How does a small protein hold on to a surface where oily groups and charges lie side by side? Nonpolar side chains gain from being covered, while charged ones give up water reluctantly unless a partner replaces it. That is the problem posed by this site on a ParB/Sulfiredoxin domain-containing protein from Streptomyces.

The target, possibly one domain of the full protein: MNNQRTMSLAKLLREFAPVEQLQTPGHSWDTEAAWLKTNHPRRLARVRRSIERLGIEDPIQLCYGHPDCGTERHVVDGHHRIVIARDLGIKRLPVGDAWAPGADWFMGASDQLGDDPEEATP

The starting binder, 63 residues long: MKYYIAGKDLGPGAPDAVFVLDDNNKIIDVEESKEPPSEEALKELISFVSFHLIIAMYKRYFG

This is the structural model for those sequences.
Amino acid sequence: MNNQRTMSLAKLLREFAPVEQLQTPGHSWDTEAAWLKTNHPRRLARVRRSIERLGIEDPIQLCYGHPDCGTERHVVDGHHRIVIARDLGIKRLPVGDAWAPGADWFMGASDQLGDDPEEATP
Amino acid sequence: MKYYIAGKDLGPGAPDAVFVLDDNNKIIDVEESKEPPSEEALKELISFVSFHLIIAMYKRYFG
């Protein structure tokens, strides 16, 4: 694991968009935080507790621009961790390249779908 | 429009999911699906959005 990188939260927020921005012009990290707090409150609470106890263990997975998703740099995995890191004042985050050859992050250490269903929201 | 996607096409260990698109082909919801996946659904969904965007939106809802 000698190639694991970190990135300052400020740089990450400045240079990488939440993925919804690709579909919704003007969607910002503030808008994303509000959306996650409204739609994923239980998952956010779980992620917060984990980060408070253990720090951020799983790297944020970033797209640095890929032919299949355009040239826009965005977060592929880790929106909940980023929003919590900002709330907690965490200054640096582990990061990875989501589309690097040989990447194994997808399901091996990630959350399980349906493990903790979110509440319905209006 | 709903697209019932087999989890095996999204990644190892991924549960089946339904992607909901609006009239502008924007993904507006992704949920675990109890309905059977459709073989043609992924092919059709990819015609509207890239596979990499599908993965990132999946993880946004579940990661």
């Amino acid at each position: 694991m000698n190639n694991q990188r970190t990135m300052s939260l400020a740089k990450l927020l400045r240079e990488f968009a939440p993925v919804e921005q690709l579909q919704t012009p003007g969607h910002s990290w503030d808008t994303e935080a509000a959306w996650l707090k409204t739609n994923h409150p239980r998952r956010l609470a779980r992620v917060r507790r984990s980060i408070e106890r253990l720090g951020i263990e799983d790297p944020i997975q970033l797209c640095y621009g890929h032919p299949d998703c355009g040239t826009e740099r965005h977060v592929v995995d880790g929106h909940h961790r980023i929003v919590i890191a900002r709330d907690l004042g965490i200054k640096r985050l582990p990061v990875g390249d989501a589309w690097a050859p040989g990447a194994d992050w997808f399901m091996g250490a990630s959350d399980q779908l349906g493990d903790d269903p979110e509440e319905a929201t209006p | 429009m709903k697209y019932y996607i087999a989890g095996k096409d999204l990644g190892p260990g991924a549960p089946d999911a339904v992607f909901v698109l609006d009239d502008n082909n924007k993904i507006i919801d992704v949920e675990e699906s109890k309905e059977p996946p459709s073989e043609e659904a992924l092919k059709e969904l990819i015609s509207f959005v890239s596979f990499h965007l599908i993965i990132a939106m999946y993880k946004r809802y579940f990661g």

All structures here are modeled, so read every effect on binding as a prediction rather than a measurement. Each swap changes a binder residue in the template, the best design so far, and each variant is judged against that template.

## P12E/K59N

Loop residue P12 grazes target F106 and M107, while K59, in the binder's second helix, lies against target D77, W105 and F106. Would you expect P12E/K59N to help this binder engage the target? Yes, it is predicted to help, and this variant becomes the template.

E12 rests on target M107, and their backbones hydrogen-bond. N59 stays beside target D77 and bonds to the backbone of V76, while binder H52 gains a bond to target H66. These bonds may explain the gain, though neither swap can claim it alone.

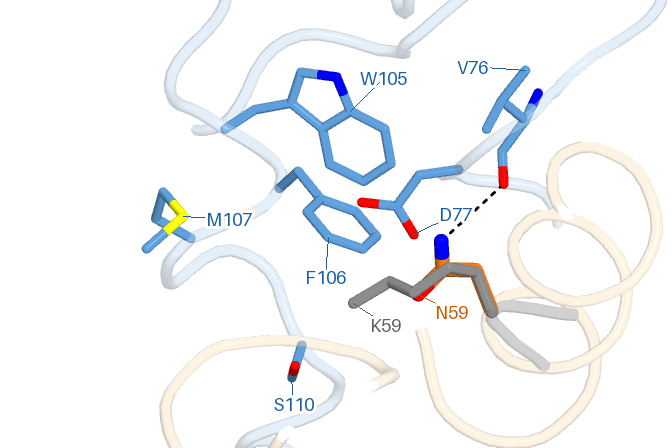
K59N near target V76, D77, W105 and F106, with the old side chain gray, the new one orange and target residues blue. In every panel, a dashed line is a polar contact in that particular model; a bond that most other predictions lack is treated as absent in the text.

## E12K/Y61F

E12 holds target M107; Y61 leans on target W35 and H40, its backbone bonding to R43. What does E12K/Y61F do to affinity for the target? It reduces predicted affinity.

Both new side chains keep the packing, but both backbone hydrogen bonds disappear. Either swap could be responsible.

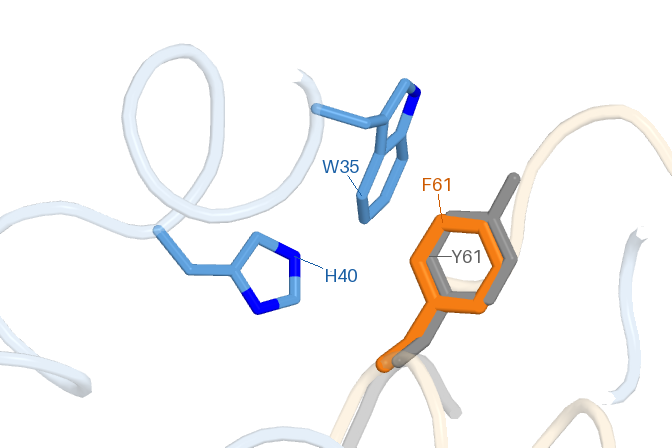
Y61F beside target W35 and H40.

## D9S/A56V

Loop residue D9 brushes target F106, and A56, in the second helix, sits against target V19 and V76. What happens if we go with D9S/A56V? Predicted binding gets much weaker.

S9 has no lasting contact. V56 meets the same two valines, but the binder shifts: its H52 trades a bond with target H66 for one with H74, and its S50 loses a bond to target D68. A branched side chain may be too bulky here, although D9S could contribute.

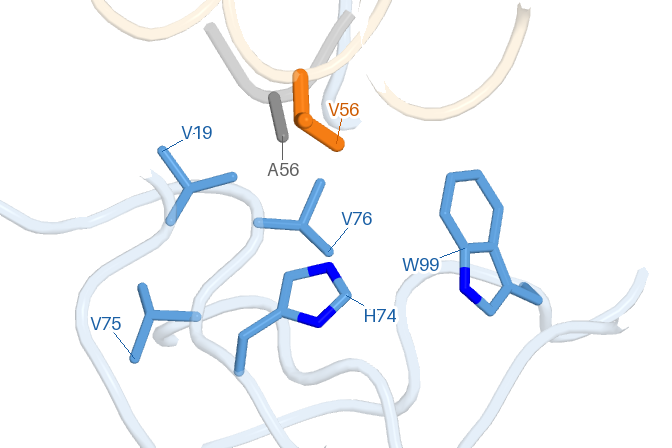
A56V with target V19, H74 and V76.

## G63R

The binder's last residue, G63, only skims target D77 and H80. Would you expect G63R to help engagement? No, modeled engagement seems unaffected, and the template stays.

R63 forms a salt bridge with target D77 but also approaches the positive R81. Attraction and repulsion may roughly cancel.

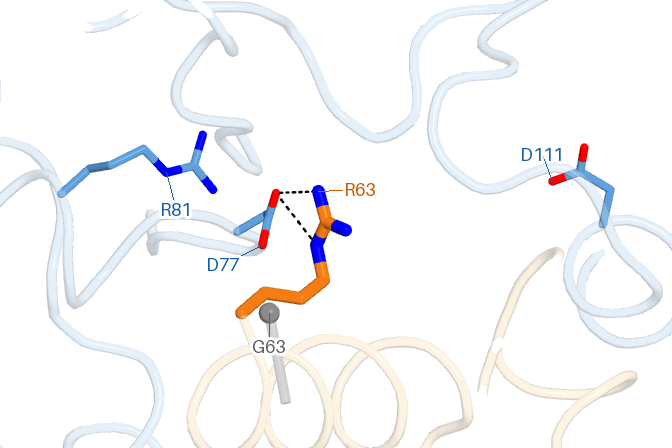
G63R near target D77 and R81.

## R60L

R60, in the second helix, lies against target V19, E20, W35 and H79 and forms salt bridges with E20 and E32. What does R60L do to affinity? Predicted affinity falls sharply.

Of those partners, L60 keeps only H79, though its backbone bonds to target R43. Arginine offers a long stem for packing and a charged tip for two acids, and leucine probably lacks both the reach and the charge.

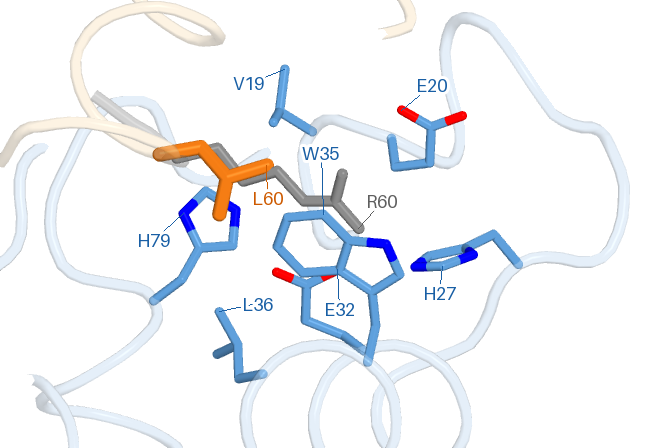
R60L among target V19, E20, E32, W35 and H79.

## I55Q

I55, also in the second helix, nestles against target W99 and F106. What happens to binding with I55Q? It is predicted to get far weaker.

Q55 touches only W99, and farther along the helix, binder Y61 and F62 lose their contacts with target H40 and R43. A polar amide is probably a poor substitute for hydrocarbon against these aromatic rings.

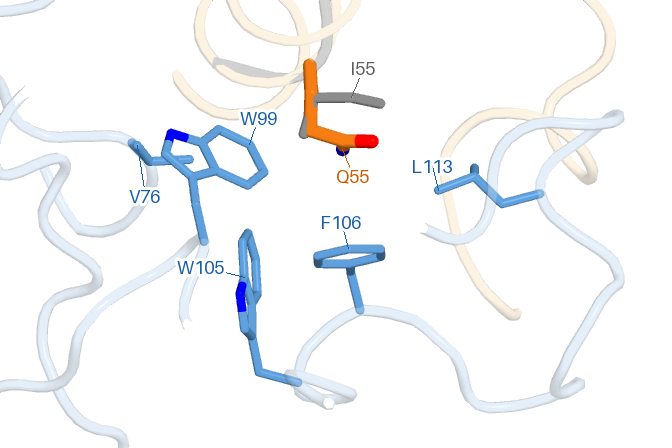
I55Q beside target W99 and F106.

## I27L/F62Y

Loop residue I27 and helix residue F62 hydrogen-bond through their backbones to target Q23 and R43, respectively. Would you expect I27L/F62Y to help? No, it is predicted to hinder engagement severely.

Both bonds survive, so the contacts leave this loss unexplained. Even conservative swaps can be costly.

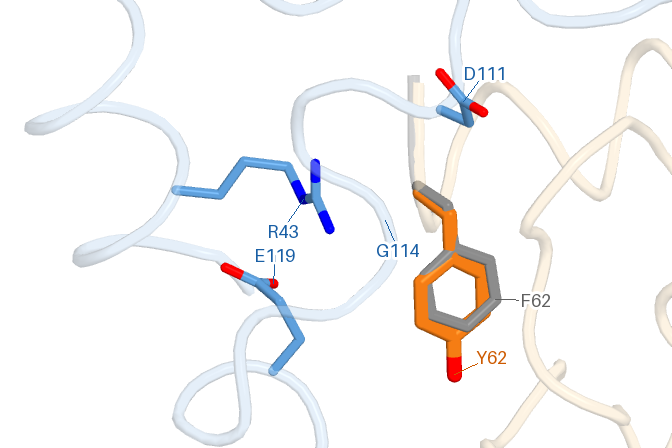
F62Y near target R43.

## E12K

E12 has its packing and backbone bond with target M107. What does E12K alone do to affinity? It leaves predicted affinity about where it was, so the template keeps E12.

K12 makes no steady contact, which suggests that the M107 contact is dispensable. It also points to Y61F, alone or in combination, as the source of the earlier loss with E12K/Y61F.

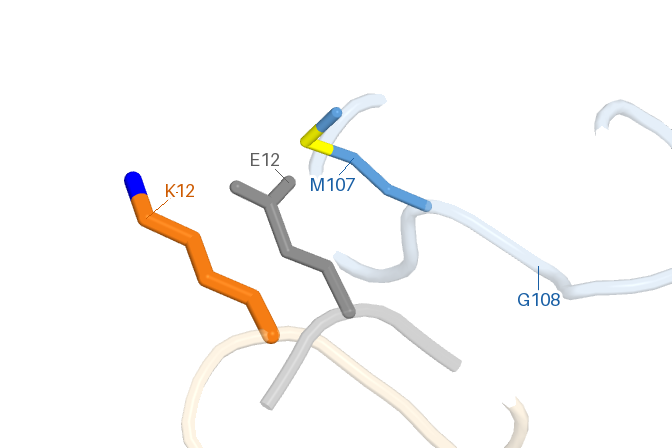
E12K near target M107 and G108.

## G13P/R60H

Loop residue G13 has no regular target partner, whereas R60 bridges target E20 and E32. What happens if we go with G13P/R60H? Modeled binding becomes much weaker.

H60 keeps target V19, W35 and H79 and hydrogen-bonds to E32, but both salt bridges go. A shorter, mostly neutral histidine seems unable to serve both acids. P13 touches nothing steadily, though it could strain its loop.

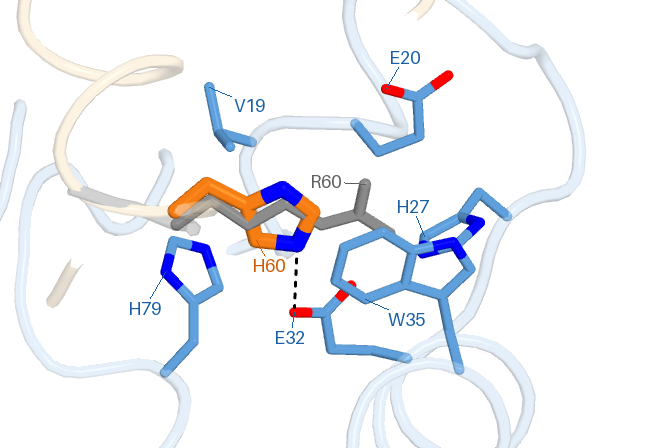
R60H among target V19, E20, E32, W35 and H79.

## F51L/F62H

In the second helix, F51 rests on target F106, and the backbone of F62 bonds to target R43. Would you expect F51L/F62H to help? No, the prediction is that it hinders engagement.

L51 loses touch with the target, and H62 merely brushes R43. Losing the ring-to-ring contact, the hydrogen bond or both could account for the drop.

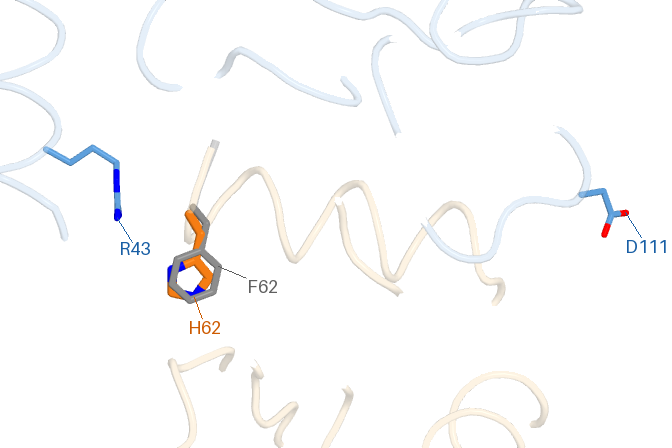
F62H near target R43.

## L53V/R60V

L53, in the second helix, lightly touches target V19, L22 and Q23, while R60 pairs with target E20 and E32. What does L53V/R60V do to affinity? It reduces predicted affinity.

V53 remains loosely engaged. V60 keeps target H79 but neither salt bridge, and binder S50 and H52 let go of target D68. New backbone bonds from binder positions 59, 60 and 63 to target R43 may explain why the loss is smaller than with R60L.

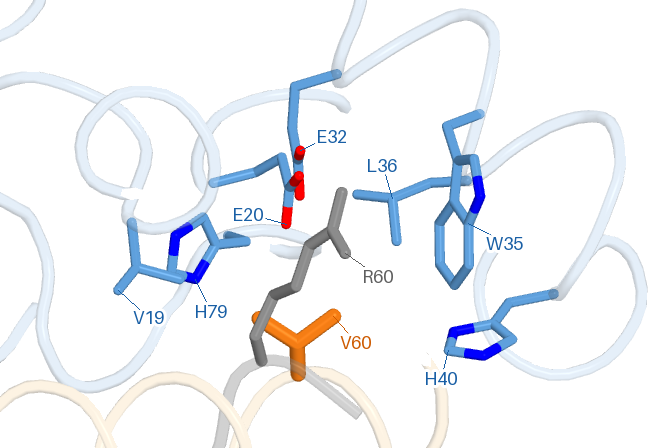
R60V with target E20, E32, W35 and H79.

## D9E/R60K

D9 grazes target F106, and R60 sets its positive charge against two target glutamates. What happens with D9E/R60K, which preserves both residues' charges? Predicted binding gets far weaker.

E9 has no stable contact. K60 keeps the salt bridge to target E32 and most of the packing, but loses E20, as every replacement for R60 has. Arginine's broad tip probably spans what lysine's single amine cannot, though D9E may share the blame.

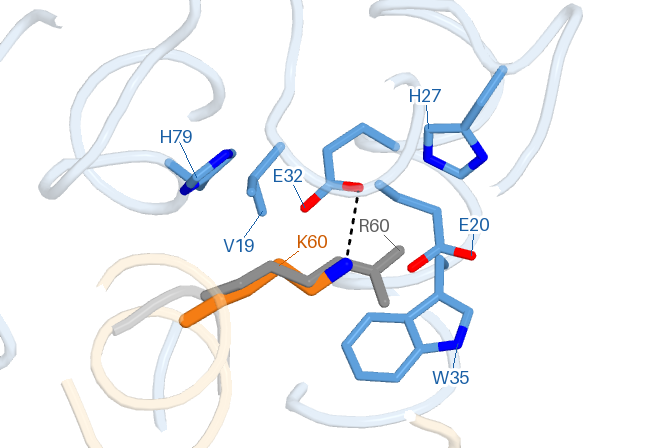
R60K among target V19, E20, E32, W35 and H79.

## G13D/S38D

Loop residues G13 and S38 make no steady contact with the target. Would you expect G13D/S38D to help? No, it should hinder engagement, according to the prediction.

Neither aspartate finds a partner, so the contacts offer no explanation. Added negative charge or an altered loop shape might matter.

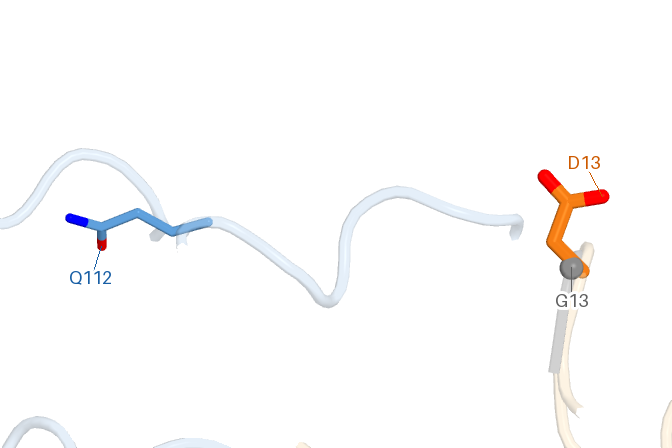
G13D with target Q112.

## P15N/A56V

Loop residue P15 has no lasting target contact, and A56 sits against target V19 and V76. What does P15N/A56V do to affinity? Computed affinity drops steeply.

N15 also finds no partner. V56 keeps both valines, but binder H52 again switches from target H66 to H74, and binder S50 again loses its bond to target D68. The same disturbance with a different companion swap points to crowding by V56.

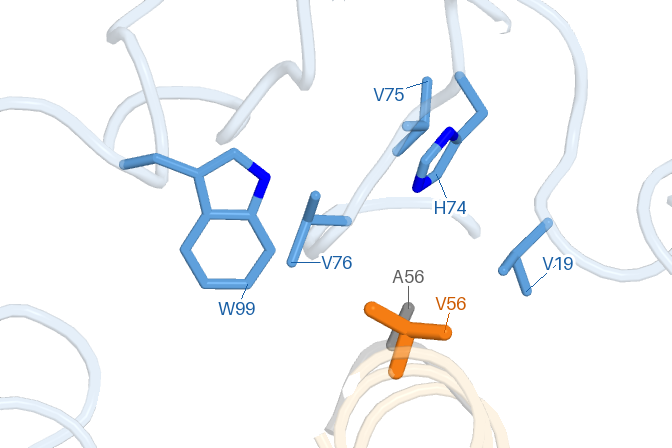
A56V with target V19, H74, V76 and W99.

## L10F/K26Q

In the binder's loops, L10 skims target F106, while K26 forms a salt bridge with target E20, rests on Q23 and hydrogen-bonds to T24. What happens if we go with L10F/K26Q? Predicted binding gets weaker.

F10 still only skims F106. Q26 bonds to the backbone of target Q23 but gives up E20 and T24. The lost charge is a plausible cause, though the swaps are not tested separately.

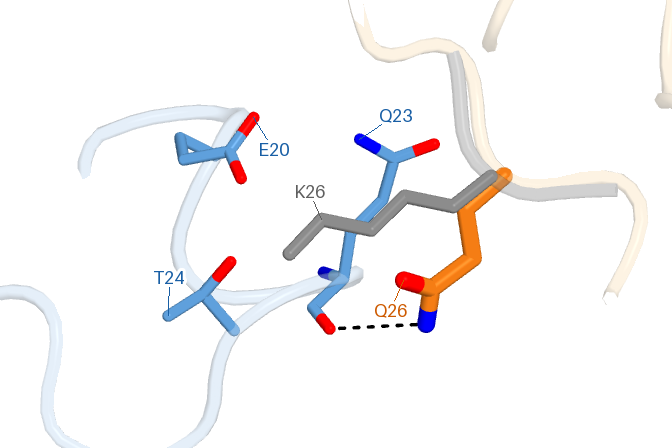
K26Q beside target E20, Q23 and T24.

## D9Y/L53F

D9 has only a glancing contact with target F106, as does L53 with target V19, L22 and Q23. Would you expect D9Y/L53F to help? Yes, it is predicted to help, and both swaps enter the template.

Y9 settles on target G108 and Q112, F53 presses against all three of its neighbors, and binder H52 picks up target F106. The larger rings probably cover surface that the smaller residues barely reach, but their shares of the gain are unknown.

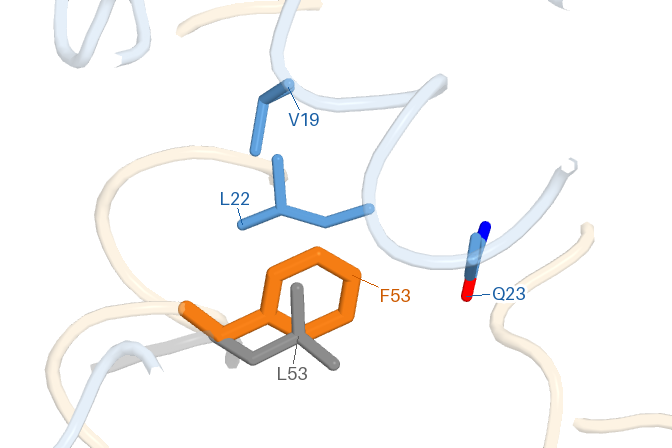
L53F against target V19, L22 and Q23.

## G63R with Y9 and F53 in place

In this template, G63 brushes target D77, H80 and R81. What does G63R do to affinity now? It raises predicted affinity, and R63 joins the template.

R63 again pairs with target D77 while lying close to R81. The salt bridge may supply the gain, but these contacts do not explain why it counts only now. A swap's value can depend on the rest of the design.

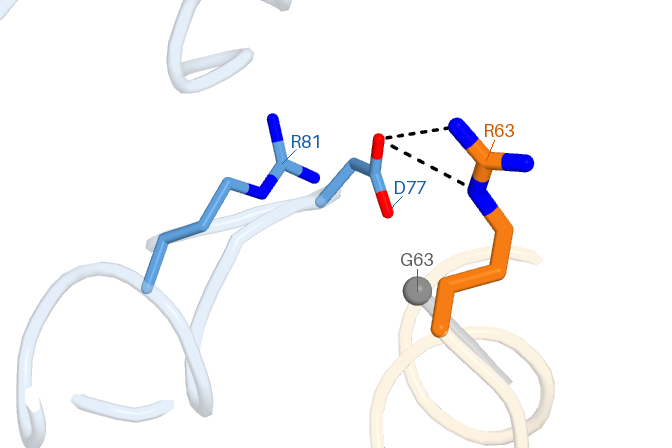
G63R with target D77 and R81.

## I55Q/N59K

I55 lies against target W99 and F106, and N59 touches target D77 and bonds to the backbone of V76. What happens with I55Q/N59K? Modeled binding gets much weaker.

Q55 now touches target F106 and M107 but loses W99, so once more it holds only one of the two rings. K59 regains target W105 and F106 at the cost of the V76 bond. Since I55Q alone brings a large predicted loss, this says little about N59K.

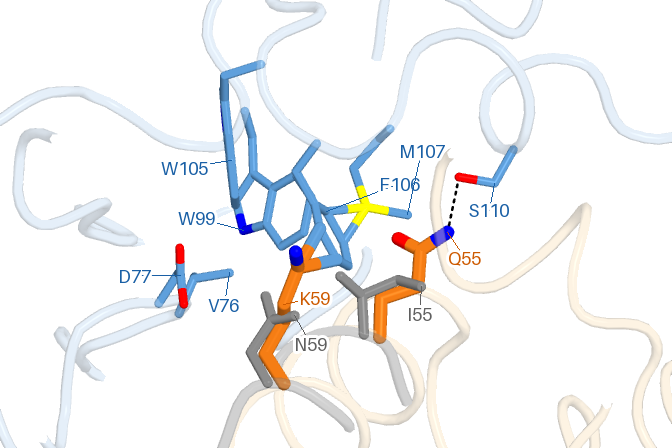
N59K and I55Q near target V76, D77, W99, W105 and F106.

## A56K

The methyl group of A56 sits against target V19 and V76. Would you expect A56K to help? No, it is predicted to hinder engagement greatly.

K56 keeps both valines and adds a hydrogen bond to target H74, but binder E12, F51 and H52 lose target M107, F106 and C69, respectively. As with valine, the extra bulk probably unsettles the fit, and lysine also brings a charge into nonpolar surroundings.

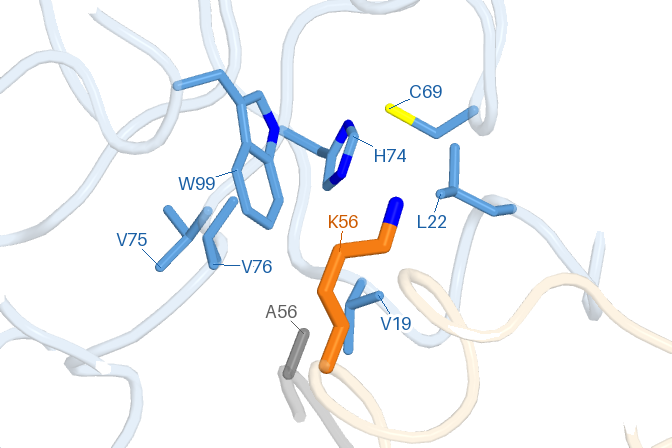
A56K among target V19, H74 and V76.

## What the target wants

The best design carries D9Y/P12E/L53F/K59N/G63R. It is predicted to bind far better than the start, with a confidently modeled interface.

Its sequence: MKYYIAGKYLGEGAPDAVFVLDDNNKIIDVEESKEPPSEEALKELISFVSFHFIIAMYNRYFR

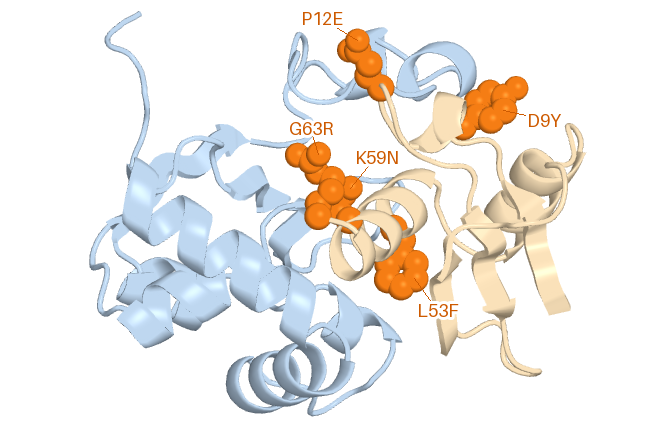
The final complex, with the target pale blue, the binder pale orange and side chains that differ from the start as orange spheres.

The predictions favor an interface carried by the binder's second helix. They call for arginine at 60, reaching both target E20 and E32; a nonpolar residue such as isoleucine at 55, against target W99 and F106; and a small alanine at 56, against target V19 and V76. Arginine at 63 can add a salt bridge to target D77, depending on the template.

On the less direct evidence of paired swaps, they favor aromatic rings at binder positions 9, 51 and 53, asparagine at 59 for the backbone of target V76, and keeping K26, Y61 and F62. Position 12 tolerates either charge.

They argue against enlarging 56, making 55 polar or replacing R60, even with lysine, and against assuming that a conservative swap, or one outside the interface, comes free.